# Nanobody recognition of a DUF4253 domain

A surface that mixes acidic and nonpolar groups sets a binder two tasks: to cover the greasy patches and to accommodate the charges beside them. On this DUF4253 domain-containing protein from Actinomycetaceae, the site combines strands bearing carboxylates, leucines and tryptophans with a proline-rich loop. All structures and binding effects described here are predicted by computation, and none has been measured.

Target: MVSLKGDTMTPSVTTPLRPPLYSTYGWTERLGILDLLTPFFLSCPDSSDFVRFEGLGATEAEALLEIMPADALLDQQNNGPYLCELLRLAVERPGVTLSGYRIAPPRWDERISVDGVSIPQAPDLPEAIPSDPLVLYKWPKLRALLALNSAIGEPDELLALPLEGGGYGWWIWWD

Starting nanobody: EVQLVESGGGLVQAGGSLRLSCVASGIISRLRVPAWYRQPPGNERDWVATISPRGRDYADSVKGRFTVSRDNAKNTLYLQMNSLEPEDTATYYCWDQKHKIWGQGTLVTVSS

This is the structural model for those sequences.
């Protein structure tokens, strides 16, 4: 079990650096993940130790499932599902895209986290209706159909997302 | 507990403009996926507009005339209503999805 919120140790003059969260420092660059994500970053990844990405699709998700450390695939954005569940969803369902962020080395908590997913409408999913104020009551069925089994409680955002060309899909986001 | 308080309603002539505000208060620090709804006299509540980090969305009947916006520092949701028509007459409500709370409403009357 890996906690995303570790305790801060009080350092001493001789205390070693904090152990890395998932793999040796620099693993997101060394494994080619930084390069894979580069087209999707919203700002230059050199500009900050925290940079967001959007629009990550099936090709990138499949690559991430193959190359990421096993522990990193169990990353959770708080009450959200495991990263591997979201990556699988993007591989399996046409047009699904992921958003999230990279924490860069030398931060001890270097990682790739996914906090949001855009899901085009599909015949097997409930209709995403922008006018429905009670949309969160659809979450238990949607969670089951998407097999997001590790998610806890309700997402922080669940809404109908307008699609280019008309109609609506789902947007799901965890804080 | 989040409380939502709408203001800015009133009587306006057709073609006029109004700006509605919805202020969130209580111990909850931030609106999450807030929206505007309206209830015309004798009718059910209809969706008007929603704002989220993914963008803004509007009912067809108000698209191009209404603009939803927010000010996170003031924890406030806004609705700018331009080119008002008599059919826009309604009580306007603020809604916050995360907390599942409605405001008490502000009345807009558009005279012809």
């Amino acid at each position: 079990m890996v906690s995303l919120k570790g305790d801060t140790m009080t350092p001493s003059v001789t205390t070693p650096l904090r152990p890395p969260l998932y793999s040796t420092y620099g693993w997101t660059e060394r494994l080619g993940i930084l390069d894979l994500l580069t087209p999707f970053f919203l700002s230059c990844p050199d500009s900050s130790d925290f940079v967001r990405f959007e629009g990550l699709g099936a090709t990138e998700a499949e690559a991430l499932l193959e190359i990421m450390p096993a522990d990193a695939l169990l990353d959770q954005q708080n009450n959200g599902p495991y990263l591997c569940e979201l990556l699988r969803l993007a591989v399996e369902r046409p047009g699904v895209t992921l958003s999230g962020y990279r924490i860069a080395p030398p931060r001890w908590d270097e990682r790739i986290s996914v906090d949001g997913v855009s899901i085009p409408q599909a015949p097997d999913l409930p209709e995403a209706i922008p006018s429905d104020p009670l949309v969160l009551y659809k979450w238990p069925k949607l969670r089951a159909l998407l097999a997001l089994n590790s998610a806890i409680g309700e997402p922080d955002e669940l809404l109908a997302l307008p699609l280019e060309g008309g109609g609506y899909g789902w947007w799901i986001w965890w804080d | 507990e989040v409380q939502l308080v709408e203001s800015g309603g009133g009587l306006v002539q057709a073609g006029g403009s109004l700006r509605l505000s919805c202020v969130a208060s209580g111990i909850i620090s931030r609106l999450r996926v807030p929206a505007w709804y309206r209830q015309p006299p004798g009718n059910e509540r209809d969706w008007v507009a929603t704002i989220s980090p993914r963008g803004r969305d509007y009912a067809d009947s108000v698209k191009g005339r209404f603009t939803v916006s927010r000010d996170n520092a003031k924890n406030t949701l806004y609705l700018q209503m331009n080119s008002l028509e008599p059919e826009d007459t309604a009580t306007y409500y603020c809604w916050d999805q995360k907390h599942k709370i409605w405001g008490q409403g502000t009345l807009v009357t558009v005279s012809s």

Numbering is sequential along each chain, not by an antibody scheme. Mutations are always in the nanobody, and residues numbered above 112 always belong to the target. Each round is compared with the baseline, the best design so far.

Round 1. K100E, in CDR3, sends computed binding down. The lysine packs on target L136 and forms a salt bridge with E154. Glutamate puts a negative charge near that same carboxylate, probably turning attraction into repulsion. The baseline stays.

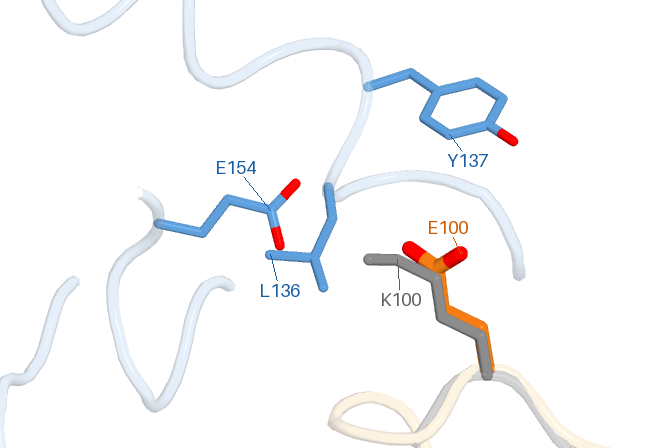
K100E beside target L136, Y137 and E154, with the old side chain gray, the new one orange and target residues blue. Here and below, any dashes link polar atoms that lie close in one sampled model; the text counts only contacts that most of the models share.

Round 2. With R32K/D57L, computed binding holds about level. In CDR1, lysine preserves arginine's salt bridge to target D175. In CDR2, leucine trades aspartate's hydrogen bond and packing with Y168 for nonpolar contact with L161 and P162, while binder K98 loses its bridge to D156. Gains and losses may cancel, and neither mutation is kept.

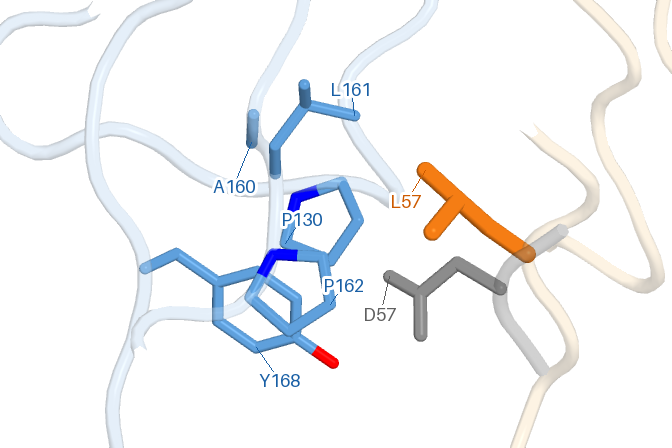
D57L near target L161, P162 and Y168.

Round 3. R32K/Q97I brings computed binding down sharply, with no reliable placement of the nanobody. In the baseline, R32 pairs with target D175, while Q97 in CDR3 touches L136 and hydrogen-bonds to the L158 backbone. Isoleucine's side chain cannot make such a bond, but the cause remains uncertain. The pair is dropped.

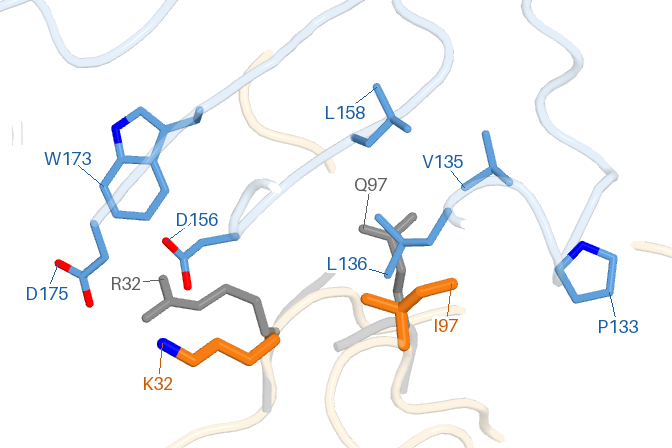
R32K/Q97I laid onto the baseline pose, near target L136, L158 and D175.

Round 4. Computed binding goes far down with W95M/K100V, and the docking becomes uncertain. These CDR3 mutations remove the tryptophan that packs on target P133 and hydrogen-bonds to its backbone, along with the lysine paired with E154. Either loss could matter, and both original residues remain.

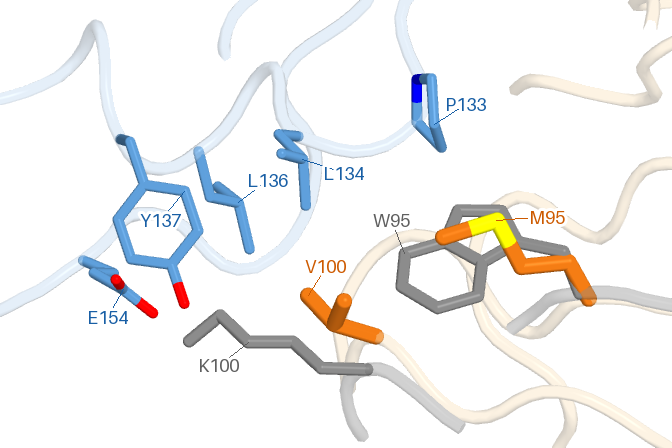
W95M/K100V laid onto the baseline pose, near target P133, L136 and E154.

Round 5. D57H alone takes computed binding steeply down, leaving no trustworthy pose. Aspartate packs against target Y168 and hydrogen-bonds to it. Since leucine is tolerated here in round 2, the rigid imidazole ring may be a greater problem than the missing carboxylate. D57 stays.

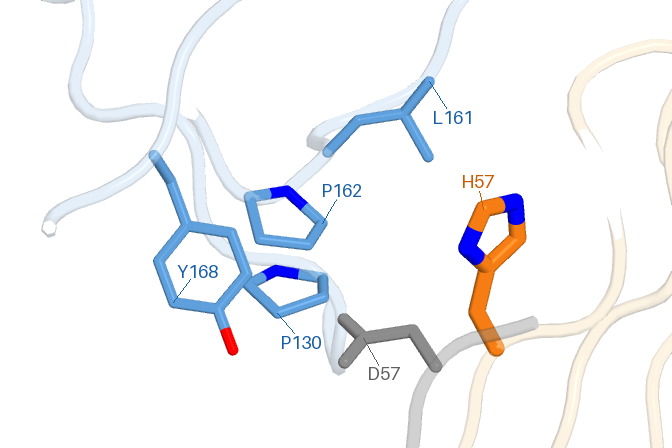
D57H beside target L161, P162 and Y168.

Round 6. Under Q97E/K100R, computed binding goes down heavily and the complex cannot be modelled with confidence. Glutamate lacks the amide donor that Q97 can offer the target L158 backbone, while arginine retains the charge that K100 presents to E154 but changes its shape. Their effects cannot be separated, and the baseline stands.

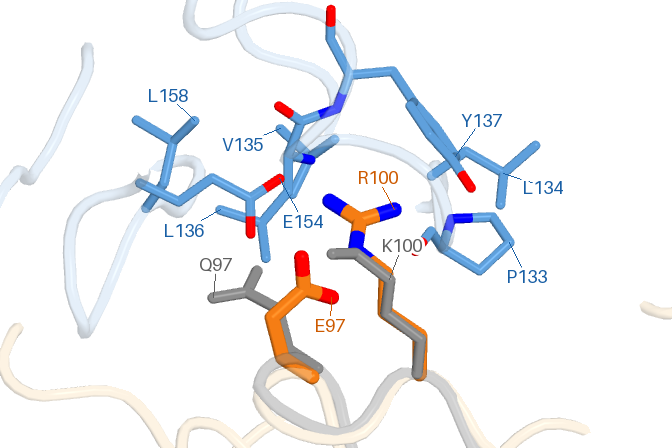
Q97E/K100R laid onto the baseline pose, near target L136, E154 and L158.

Round 7. R54K, in CDR2, leaves computed binding essentially unchanged. Lysine still packs on target L161 and W171 but loses arginine's salt bridge to target E54. That bridge therefore seems to contribute little. The mutation is not adopted.

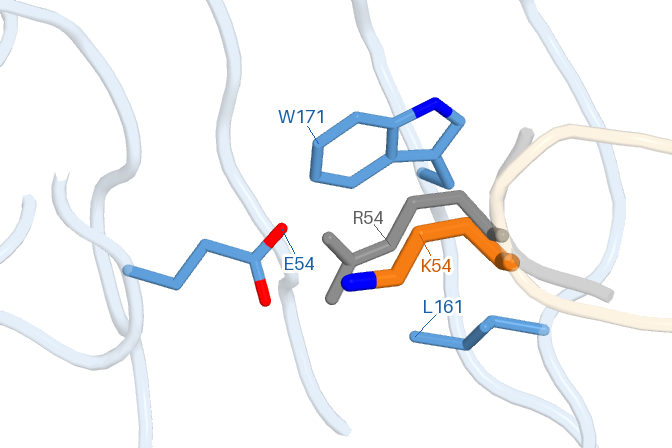
R54K with target E54, L161 and W171.

Round 8. Computed binding goes up with R32K/P53R. In CDR2, proline packs only on target E157, whereas arginine reaches target R52 and W173 and makes a backbone hydrogen bond to E157. Unlike proline, it has a backbone NH to offer. These contacts may outweigh the like charge of target R52 and several losses: binder position 32 lets go of D175, binder R54 loses its salt bridge, and binder Y37 and D57 lose hydrogen bonds. The pair becomes the baseline.

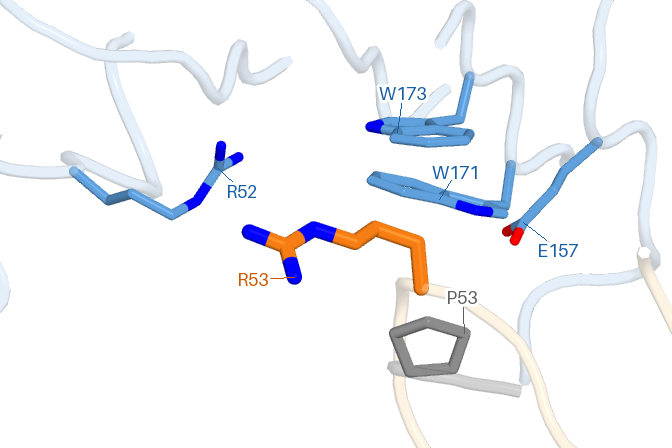
P53R among target R52, E157, W171 and W173.

Round 9. K100E, on this new baseline, moves computed binding up. Lysine's packing on target L136 and bridge to E154 give way to glancing contact with L136 and Y137, and binder K98 loses its bridge to D156. The close approach to E154 seen in round 1 is absent, which may remove a penalty but does not explain the gain. E100 is carried forward.

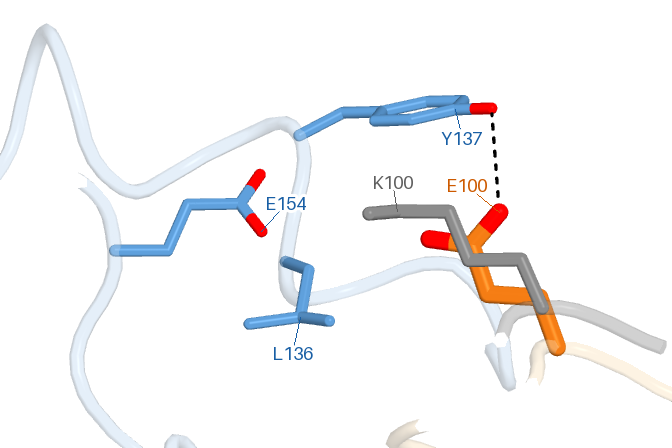
K100E with target L136, Y137 and E154.

Round 10. With E100Y, computed binding goes down. Glutamate only brushes target L136 and Y137, while tyrosine packs against both and against L134. The added contact does not account for the decline, a reminder that covering more surface need not help. E100 remains.

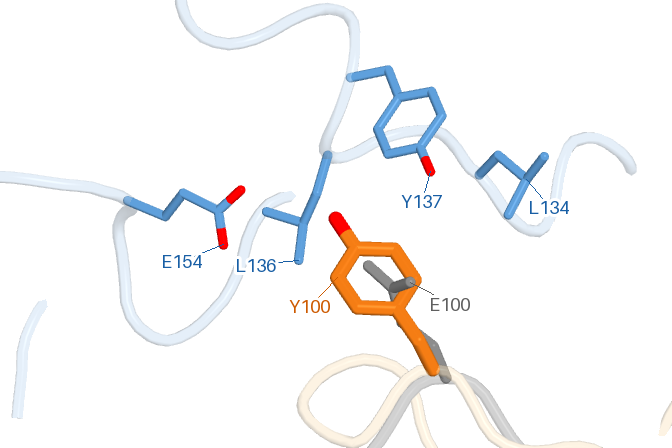
E100Y beside target L134, L136 and Y137.

Round 11. H99R, in CDR3, drives computed binding far down. Neither side chain makes lasting contact with the target, yet binder W47 and R54 lose contacts with P162, and binder D57 leaves L161. The effect appears indirect, perhaps through loop shape or docking angle. H99 is retained.

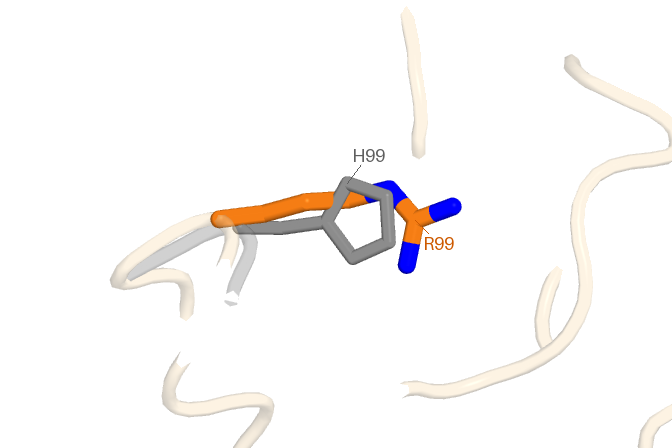
H99R, with no target residue close enough to be drawn.

Round 12. V33G/P34M, in CDR1, lifts computed binding. Valine's packing on target E157 and L159 is replaced by a backbone hydrogen bond from glycine to E157. Position 34 has no persistent target contact before or after. Nearby, binder R30 gains a salt bridge to D175, and binder K32 pairs with D156 and packs on W173. Removing a branched side chain and a proline plausibly lets the loop settle against these acids. Both mutations join the baseline.

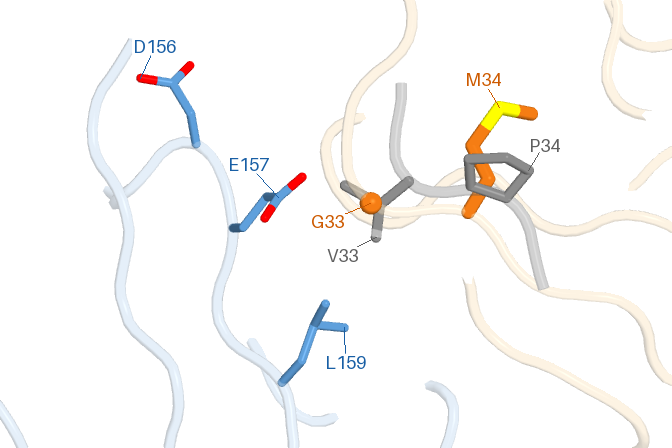
V33G/P34M near target D156, E157 and L159.

Round 13. Computed binding goes up with R54A/Q97I. Alanine gives up arginine's hydrogen bond to target S118 but still touches L161 and W171. Isoleucine keeps only L159 from glutamine's contacts with L136, L158 and L159, losing the hydrogen bond to the L158 backbone. Binder S52 now packs on L159, and binder K98 on D156. Compact nonpolar groups may suit this leucine-rich strand, although round 3 suggests that I97 depends on its surroundings. Both are kept.

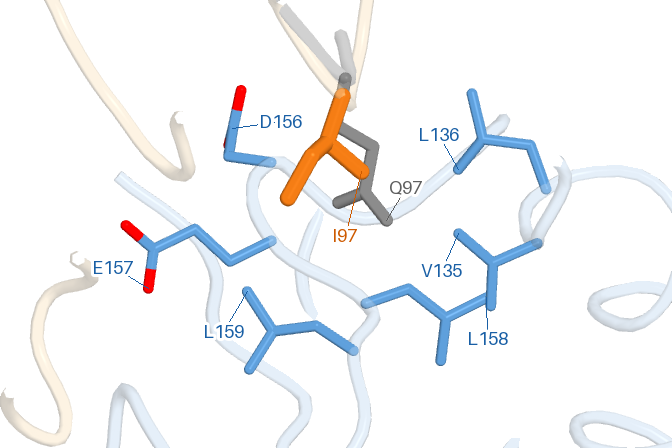
Q97I near target L136, L158 and L159.

Round 14. S52D/I97F pushes computed binding sharply down, and no dependable pose emerges. Binder S52, in CDR2, and I97 both rest on target L159. A carboxylate against leucine could be costly to desolvate, and a phenyl ring could crowd the spot, but neither is tested alone. The baseline holds.

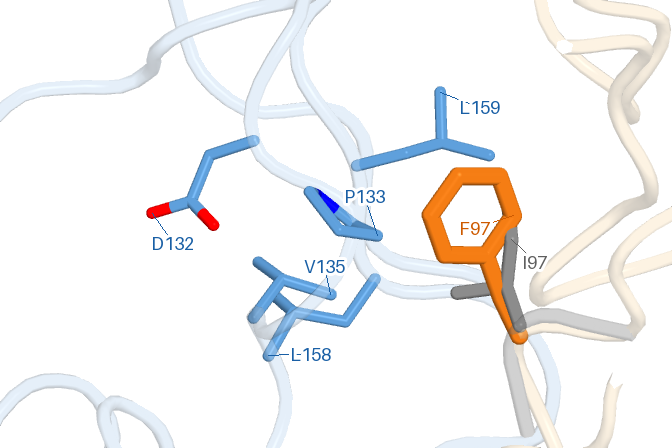
I97F laid onto the baseline pose, near target V135, L158 and L159.

Round 15. For G33Q/R53V, computed binding goes down by a wide margin. Both positions keep their backbone hydrogen bonds to target E157. Glutamine adds packing along E157 to L159 and a bond to the L158 backbone, while valine touches E157 and W173 but loses target R52 and W171. Binder S52 and I97 leave L159, and binder E100 shifts from L136 to Y137. Glutamine may displace useful packing, or valine may be too short. Neither is kept.

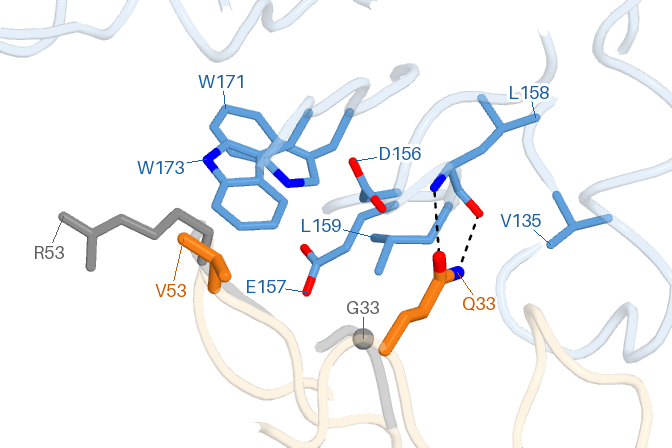
G33Q/R53V near target E157, L158, L159, W171 and W173.

Round 16. G33S/D57N sends computed binding a long way down. Serine packs on and hydrogen-bonds to target E157, where glycine uses its backbone. Asparagine loses Y168, touching L161 and P162 instead. Binder Y37, W47 and T50 gain contacts, but the bridges from binder R30 to D175 and K32 to D156 break. Even a small side chain at 33 may unsettle CDR1, though N57 could also be responsible. The baseline is unchanged.

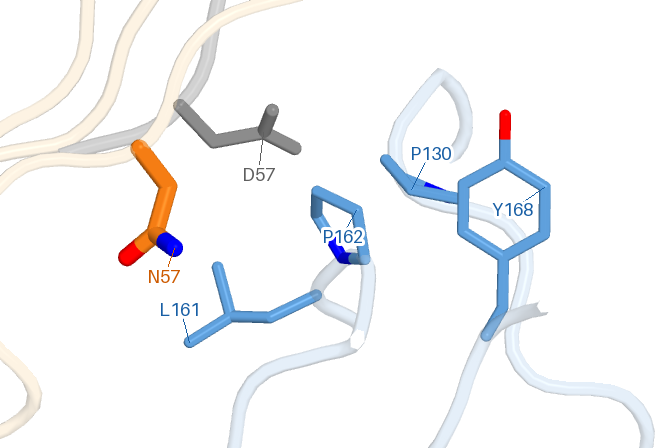
D57N near target L161, P162 and Y168.

Round 17. Computed binding barely moves with K32H/A54K. Histidine exchanges lysine's bridges to target D156 and D175 for a hydrogen bond to D175, and packs on E157 in place of W173. Lysine at 54 keeps the contacts with L161 and W171 and adds a bridge to target E54, while binder T50 reaches L159. The changes may offset each other, and neither is adopted.

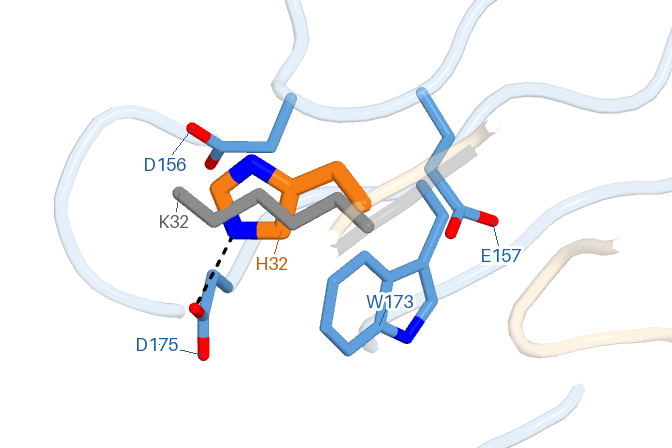
K32H among target D156, E157, W173 and D175.

The best design is that of round 13, carrying R32K/V33G/P34M/P53R/R54A/Q97I/K100E. Its computed binding is far above the starting level, and its interface is predicted with confidence.

Final nanobody: EVQLVESGGGLVQAGGSLRLSCVASGIISRLKGMAWYRQPPGNERDWVATISRAGRDYADSVKGRFTVSRDNAKNTLYLQMNSLEPEDTATYYCWDIKHEIWGQGTLVTVSS

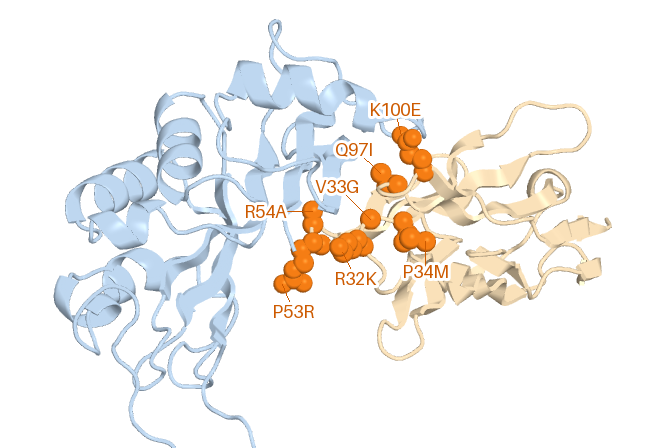
The final complex, with the target pale blue, the nanobody pale orange and side chains that differ from the start as orange spheres.

For this target, the predictions favor a binder that covers the P130–P133 loop with aromatic side chains (Y37, W47, W95 and W102) and meets the acids D156 and D175 with cations (R30, K32 and K98). Target E157 is best met by backbone hydrogen bonds from glycine at binder position 33 and arginine at 53, whose long side chain also reaches W171 and W173. The nonpolar strand suits compact residues, with binder S52 and I97 on L159 and A54 on L161 and W171, while binder D57 engages Y168. Glutamate is favored at 100 only where it stays clear of target E154.

The predictions disfavor histidine at binder position 57, arginine at 99 and tyrosine at 100. With less certainty, because the evidence comes from paired mutations, they also argue against replacing W95, adding a side chain at 33, shortening R53, or pressing a charge or a bulky ring against target L159.